Scientist: The target is a Spiroplasma sugar-phosphate isomerase of the RpiB/LacA/LacB family: MKIAIGALNVSKEYYEELVKFIEKELKLTVSSKFVDENIVKVNKKINSLLENKFVDLAVMIEPFGIASFMIGSKNKNVICAPACDELTAKMTKRHNNSNLLIIASAITGLEMAKQISKNFLTTPYDGGRHQVRVDMLKSLLEGE

The starting binder is a 94-residue miniprotein: GDDFFDAFNDLLDSDDFGDGLDSFLDGLASQSPEIRRVASPLKKFMKKMSPKQAKLMLKTIKLAMDEMKEYGYSEGEILQIMEIALTYLNKAMR

Where do they meet?

Colleague: Mainly the binder's fourth and fifth helices cover a hydrophobic patch on the target, including Ile39, Phe64, Ile66, Phe69, Met70 and Ile107, with Lys44 and Lys74 alongside. All structures and binding outcomes here are computed predictions, not measurements.

Scientist: Is the Q53K, I78F, A85G mutant predicted to bind worse than the start?

Colleague: Yes, far worse. Phe78 gains packing on target Met70, and Lys53 still meets target Phe64. But Ala85 rested on target Ile66 and Phe69, whereas glycine only grazes Phe69 and may also weaken the helix.

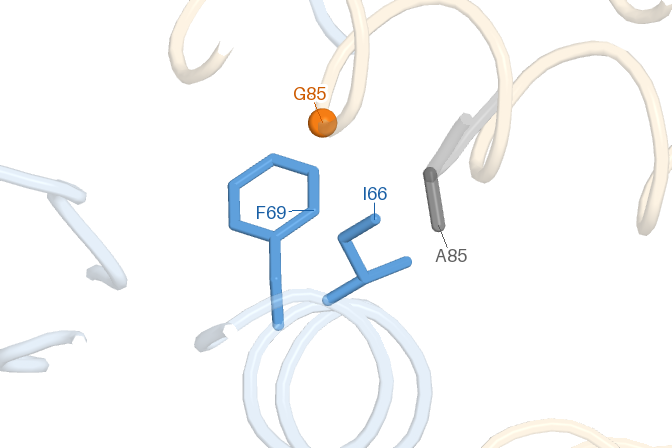
Binder A85G near target Ile66 and Phe69, with the old side chain gray, the new one orange and target residues blue. In every panel, a dashed line is a polar contact in that particular model; the discussion ignores those that don't recur across predictions.

Scientist: What is predicted for E67Q, Y71L, I84M?

Colleague: Decline, and a steep one. Neutral Gln67 loses glutamate's salt bridge to target Lys44. Leu71 and Met84 hardly reach target Lys74 and Phe69, where their predecessors packed. Any of these losses could matter.

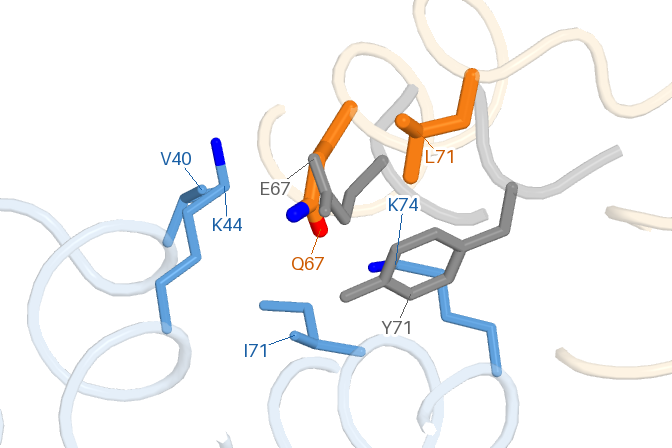
Binder E67Q and Y71L near target Val40, Lys44, Ile71 and Lys74.

Scientist: Does Q53N, M57Q, L63F enhance predicted binding?

Colleague: No, it greatly reduces it. Originally, positions 53 and 57 covered target Phe64, and 63 met target Ile39. No reliable pose emerges, so blaming polar Gln57 on that greasy surface is only a guess.

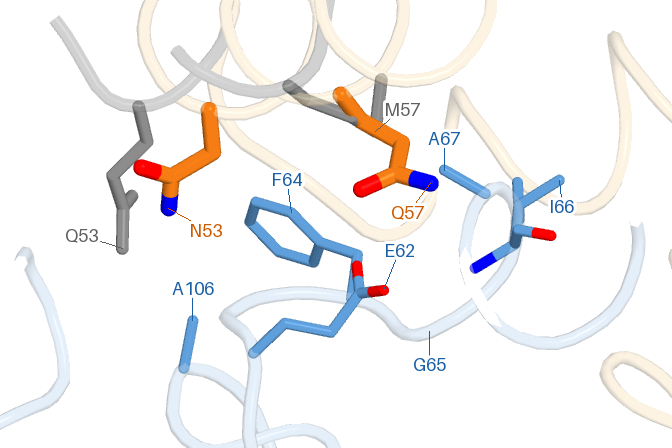
Binder M57Q and Q53N near target Phe64, Ile66 and their neighbours.

Scientist: Is L63F, M68I, Y71F expected to bind worse?

Colleague: Yes, worse. All three keep their partners, target Ile39, Met70 and Lys74 respectively, though binder Ile81 and Tyr88 lose some packing. The contacts offer no clear explanation.

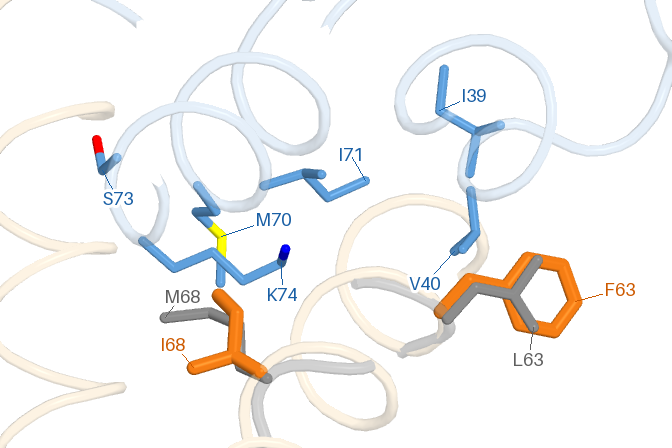
Binder M68I and L63F near target Ile39, Met70 and Lys74.

Scientist: Sum up the prediction for A64E, Y71F, M93S.

Colleague: A sharp decline. Ala64 nestled against target Ala67, Met70 and Ile71. In a shifted pose, Glu64 lies near target Glu62, where like charges probably repel. Little Ser93 also loses methionine's hold on target Ile107.

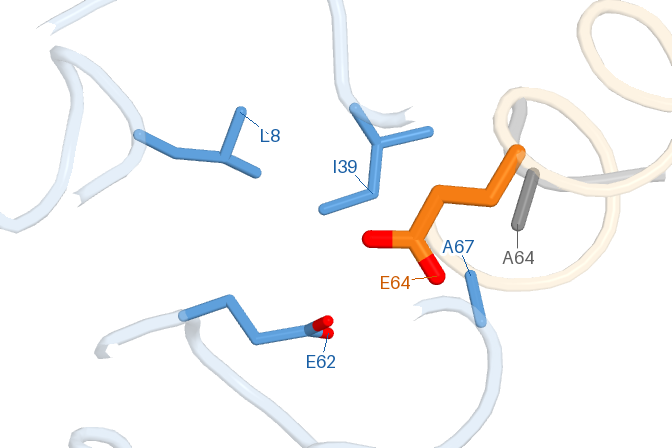
Binder A64E near target Ile39, Glu62 and Ala67, with the old binder laid onto the new pose.

Scientist: Does A64Y, Y71E, I81H improve modelled binding?

Colleague: No, it is about unchanged, so we keep the start. With the pose shifted, Tyr64 fits against target Met70 and Ile71. Glu71 trades packing on target Lys74 for a salt bridge to Lys44, and His81 hydrogen-bonds to target Ser73. Packing lost elsewhere may offset these gains.

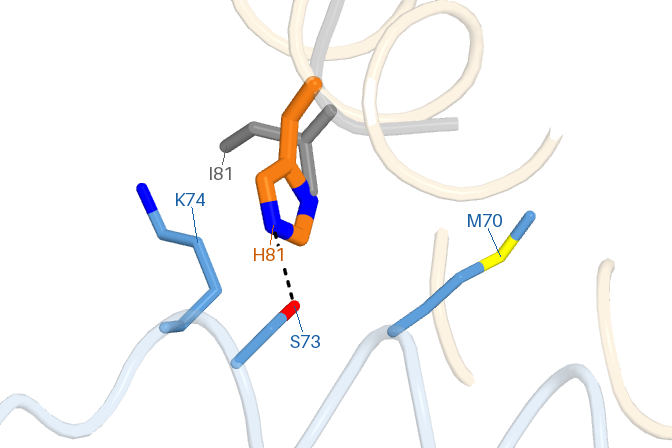
Binder I81H near target Met70, Ser73 and Lys74, with the old binder laid onto the new pose.

Scientist: Is T60Q, I61D, I84Q predicted to be worse?

Colleague: No, it's better, and becomes the working design. Longer Gln60 reaches target Leu8 as well as Ile39. Asp61 keeps isoleucine's packing on target Ile66 and Met70 and adds a hydrogen bond to the backbone of target Ala67, which may compensate for placing a charge there. Gln84 still touches target Phe69. No mutation can be credited alone.

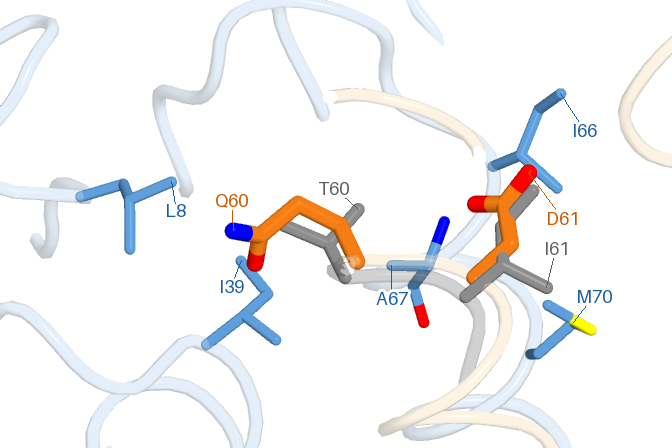
Binder I61D and T60Q near target Leu8, Ile39, Ile66, Ala67 and Met70.

Scientist: A verdict on the predicted effect of A64V, I78L, A85G on that design?

Colleague: Collapse. Ala64 and Ala85 lay against target Met70 and Phe69 respectively, while Ile78 was marginal. The mutant has no dependable pose to inspect, but branched valine and flexible glycine both suit helices less well than alanine.

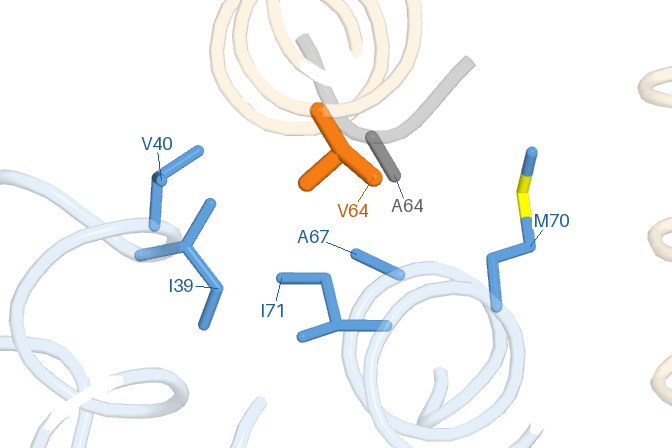
Binder A64V near target Ala67, Met70 and Ile71.

Scientist: Does M49W, I81N, M93Y enhance predicted binding?

Colleague: No, it reduces it. Trp49 and Tyr93 spread over more surface around target Ile107. Asn81 hydrogen-bonds to the backbone of target Met70 but gives up Phe69. Binder positions 61, 64 and 65 all lose Met70, perhaps outweighing the additions.

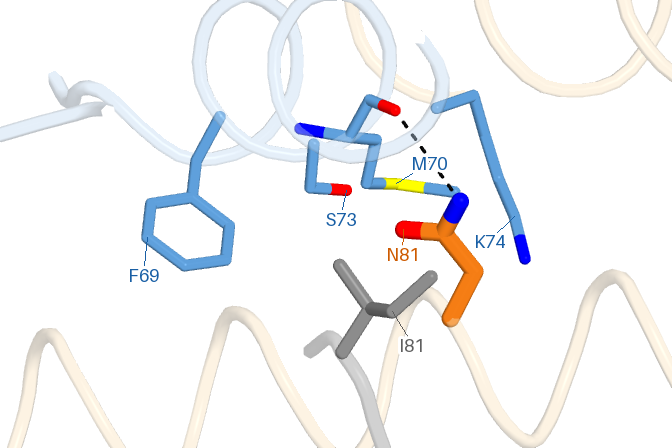
Binder I81N near target Phe69, Met70, Ser73 and Lys74.

Scientist: Is Q84R, L86I, Y88R expected to be worse than the working design?

Colleague: Yes, worse. Ile86 keeps target Ile66, and Arg88 keeps target Pro82. Both arginines lie on target Phe69 without forming salt bridges, so their charge may be a burden.

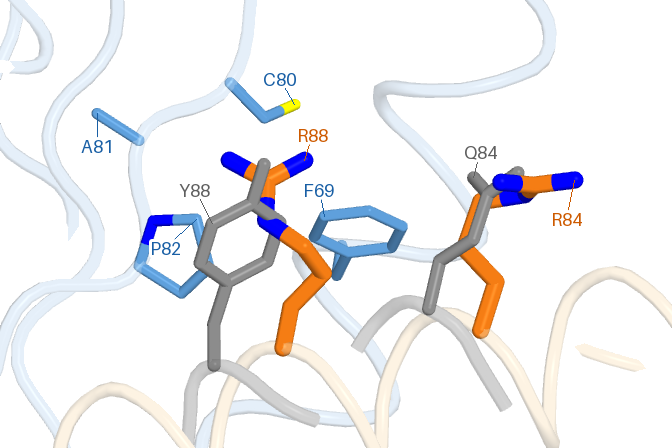
Binder Y88R and Q84R near target Phe69 and Pro82.

Scientist: Briefly, what is predicted for Q60E, A64S, E67P?

Colleague: A large decline. The binder sits differently: Glu60 loses target Ile39, and neither Ser64 nor Pro67 holds a stable contact. Proline removes the salt bridge to target Lys44 and probably disrupts the fourth helix.

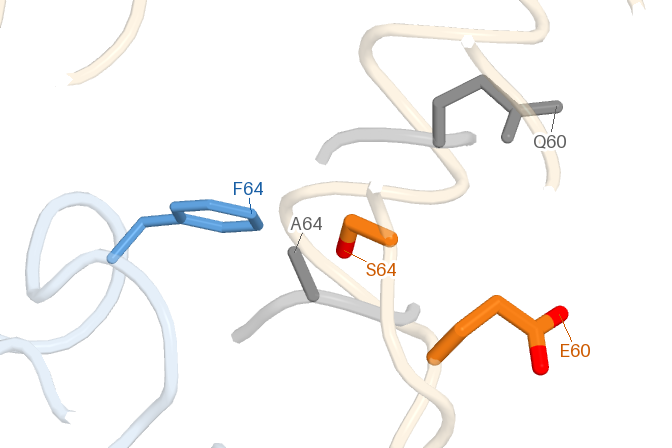
Binder Q60E and A64S with target Phe64, the old binder laid onto the new pose.

Scientist: Does Y71E, M82Y, M93Q enhance modelled binding?

Colleague: Yes, and it becomes the working design. Where tyrosine only leaned on target Lys74, Glu71 pairs with both Lys44 and Lys74. Tyr82 covers target Met70 as well as Ile66. Gln93 keeps target Ile107 and adds a hydrogen bond to Thr108. Any might contribute, and the gain comes despite Asp61 losing its backbone bond.

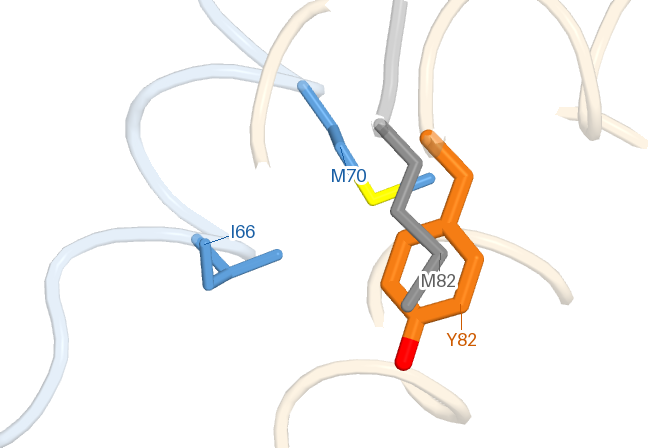
Binder M82Y near target Ile66 and Met70.

Scientist: Is L63Y, A85I, Q93E predicted to be worse than that?

Colleague: Yes, worse. Tyr63 retains target Ile39, and Ile85 extends from target Phe69 to Ile66 and Pro82. But Glu93 lets go of target Ile107 and Thr108, and Glu71 loses its bridge to target Lys44, plausibly costing more than the extra packing earns.

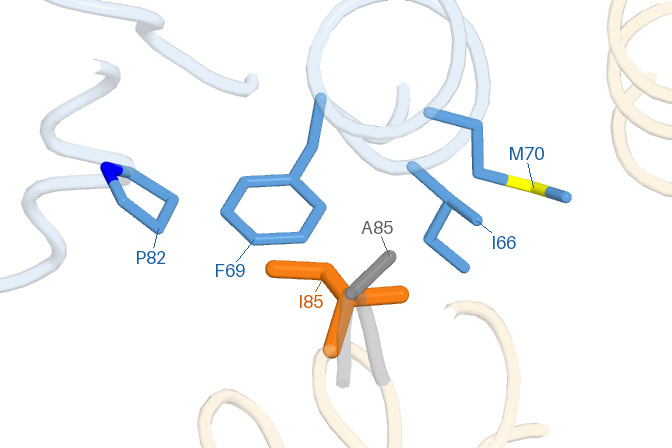
Binder A85I near target Ile66, Phe69, Met70 and Pro82.

Scientist: A verdict on the prediction on F45L, M57A, Q93D?

Colleague: Decline. Phe45, on the third helix, spanned target Phe64, Ile66 and Ile107, while leucine reaches only Ile66. Ala57 still meets target Phe64, but Asp93 loses the bond to target Thr108. Shorter side chains seem to leave this end undercovered.

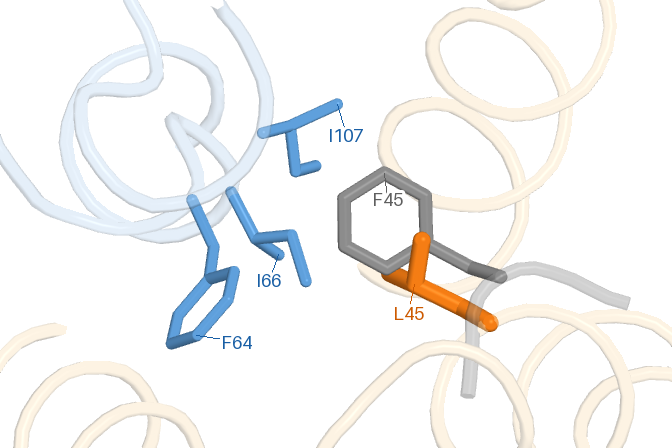
Binder F45L near target Phe64, Ile66 and Ile107.

Scientist: Does F4I, M68L, I81L enhance predicted binding?

Colleague: No, it is essentially unaltered, and the working design stays. Position 4 makes no lasting target contact either way. Leu68 preserves packing on target Met70 and Lys74, while Leu81 sits more loosely on Met70. These conservative swaps appear tolerated.

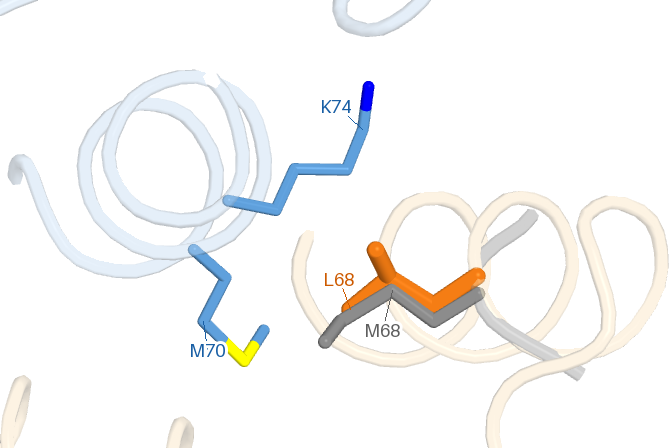
Binder M68L near target Met70 and Lys74.

Scientist: Is L56M, Q60R, E71D expected to bind worse?

Colleague: No, they're comparable, so it isn't adopted. Met56 slips off target Phe64, while Arg60 reaches target Leu8 besides Ile39. Shorter Asp71 bridges only to target Lys74, but Glu67 now pairs with that lysine too. The changes may balance.

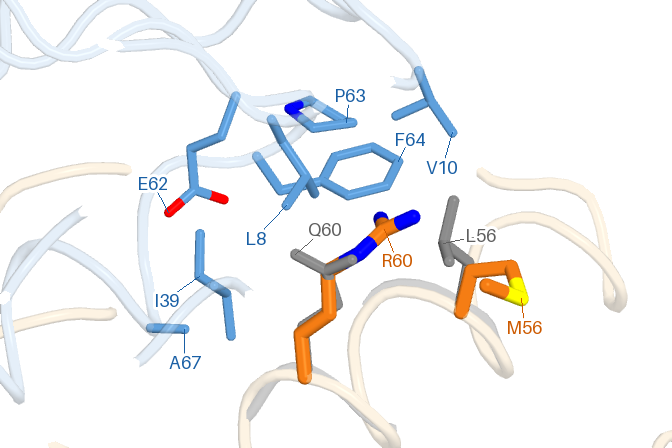
Binder Q60R and L56M near target Leu8, Ile39 and Phe64.

Scientist: Which design comes out best overall?

Colleague: The one carrying T60Q, I61D, Y71E, M82Y, I84Q and M93Q, with a confidently modelled interface and better predicted binding than the start: GDDFFDAFNDLLDSDDFGDGLDSFLDGLASQSPEIRRVASPLKKFMKKMSPKQAKLMLKQDKLAMDEMKEEGYSEGEILQIYEQALTYLNKAQR

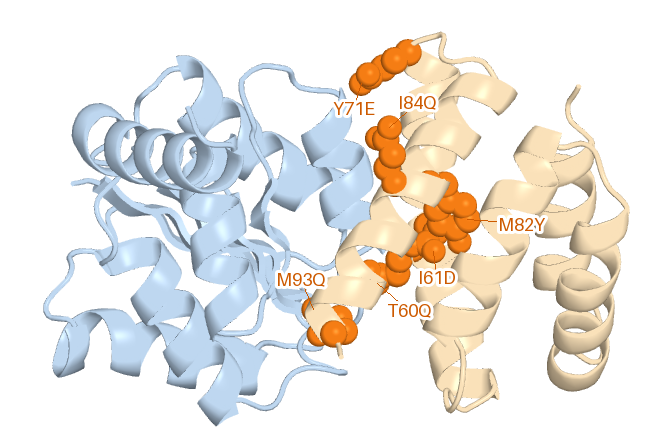
The final complex, target pale blue and binder pale orange, with side chains that differ from the start as orange spheres.

Scientist: So what does this target want?

Colleague: Mutations came in groups, so the lessons are tentative. The predictions favor hydrophobic cover over target Phe64, Ile66 and Met70 from binder Phe45, Met57, Tyr82 and methionine or leucine at 68. They favor acids at binder 67 and 71 facing target Lys44 and Lys74, a long side chain at 60 against target Ile39, and glutamine at 93 beside target Thr108. Alanine suits binder 64 and 85, although Tyr64 is accommodated in a shifted pose. They argue against glycine or proline in the contact helices, acids at binder 64 or 93, and paired arginines over target Phe69.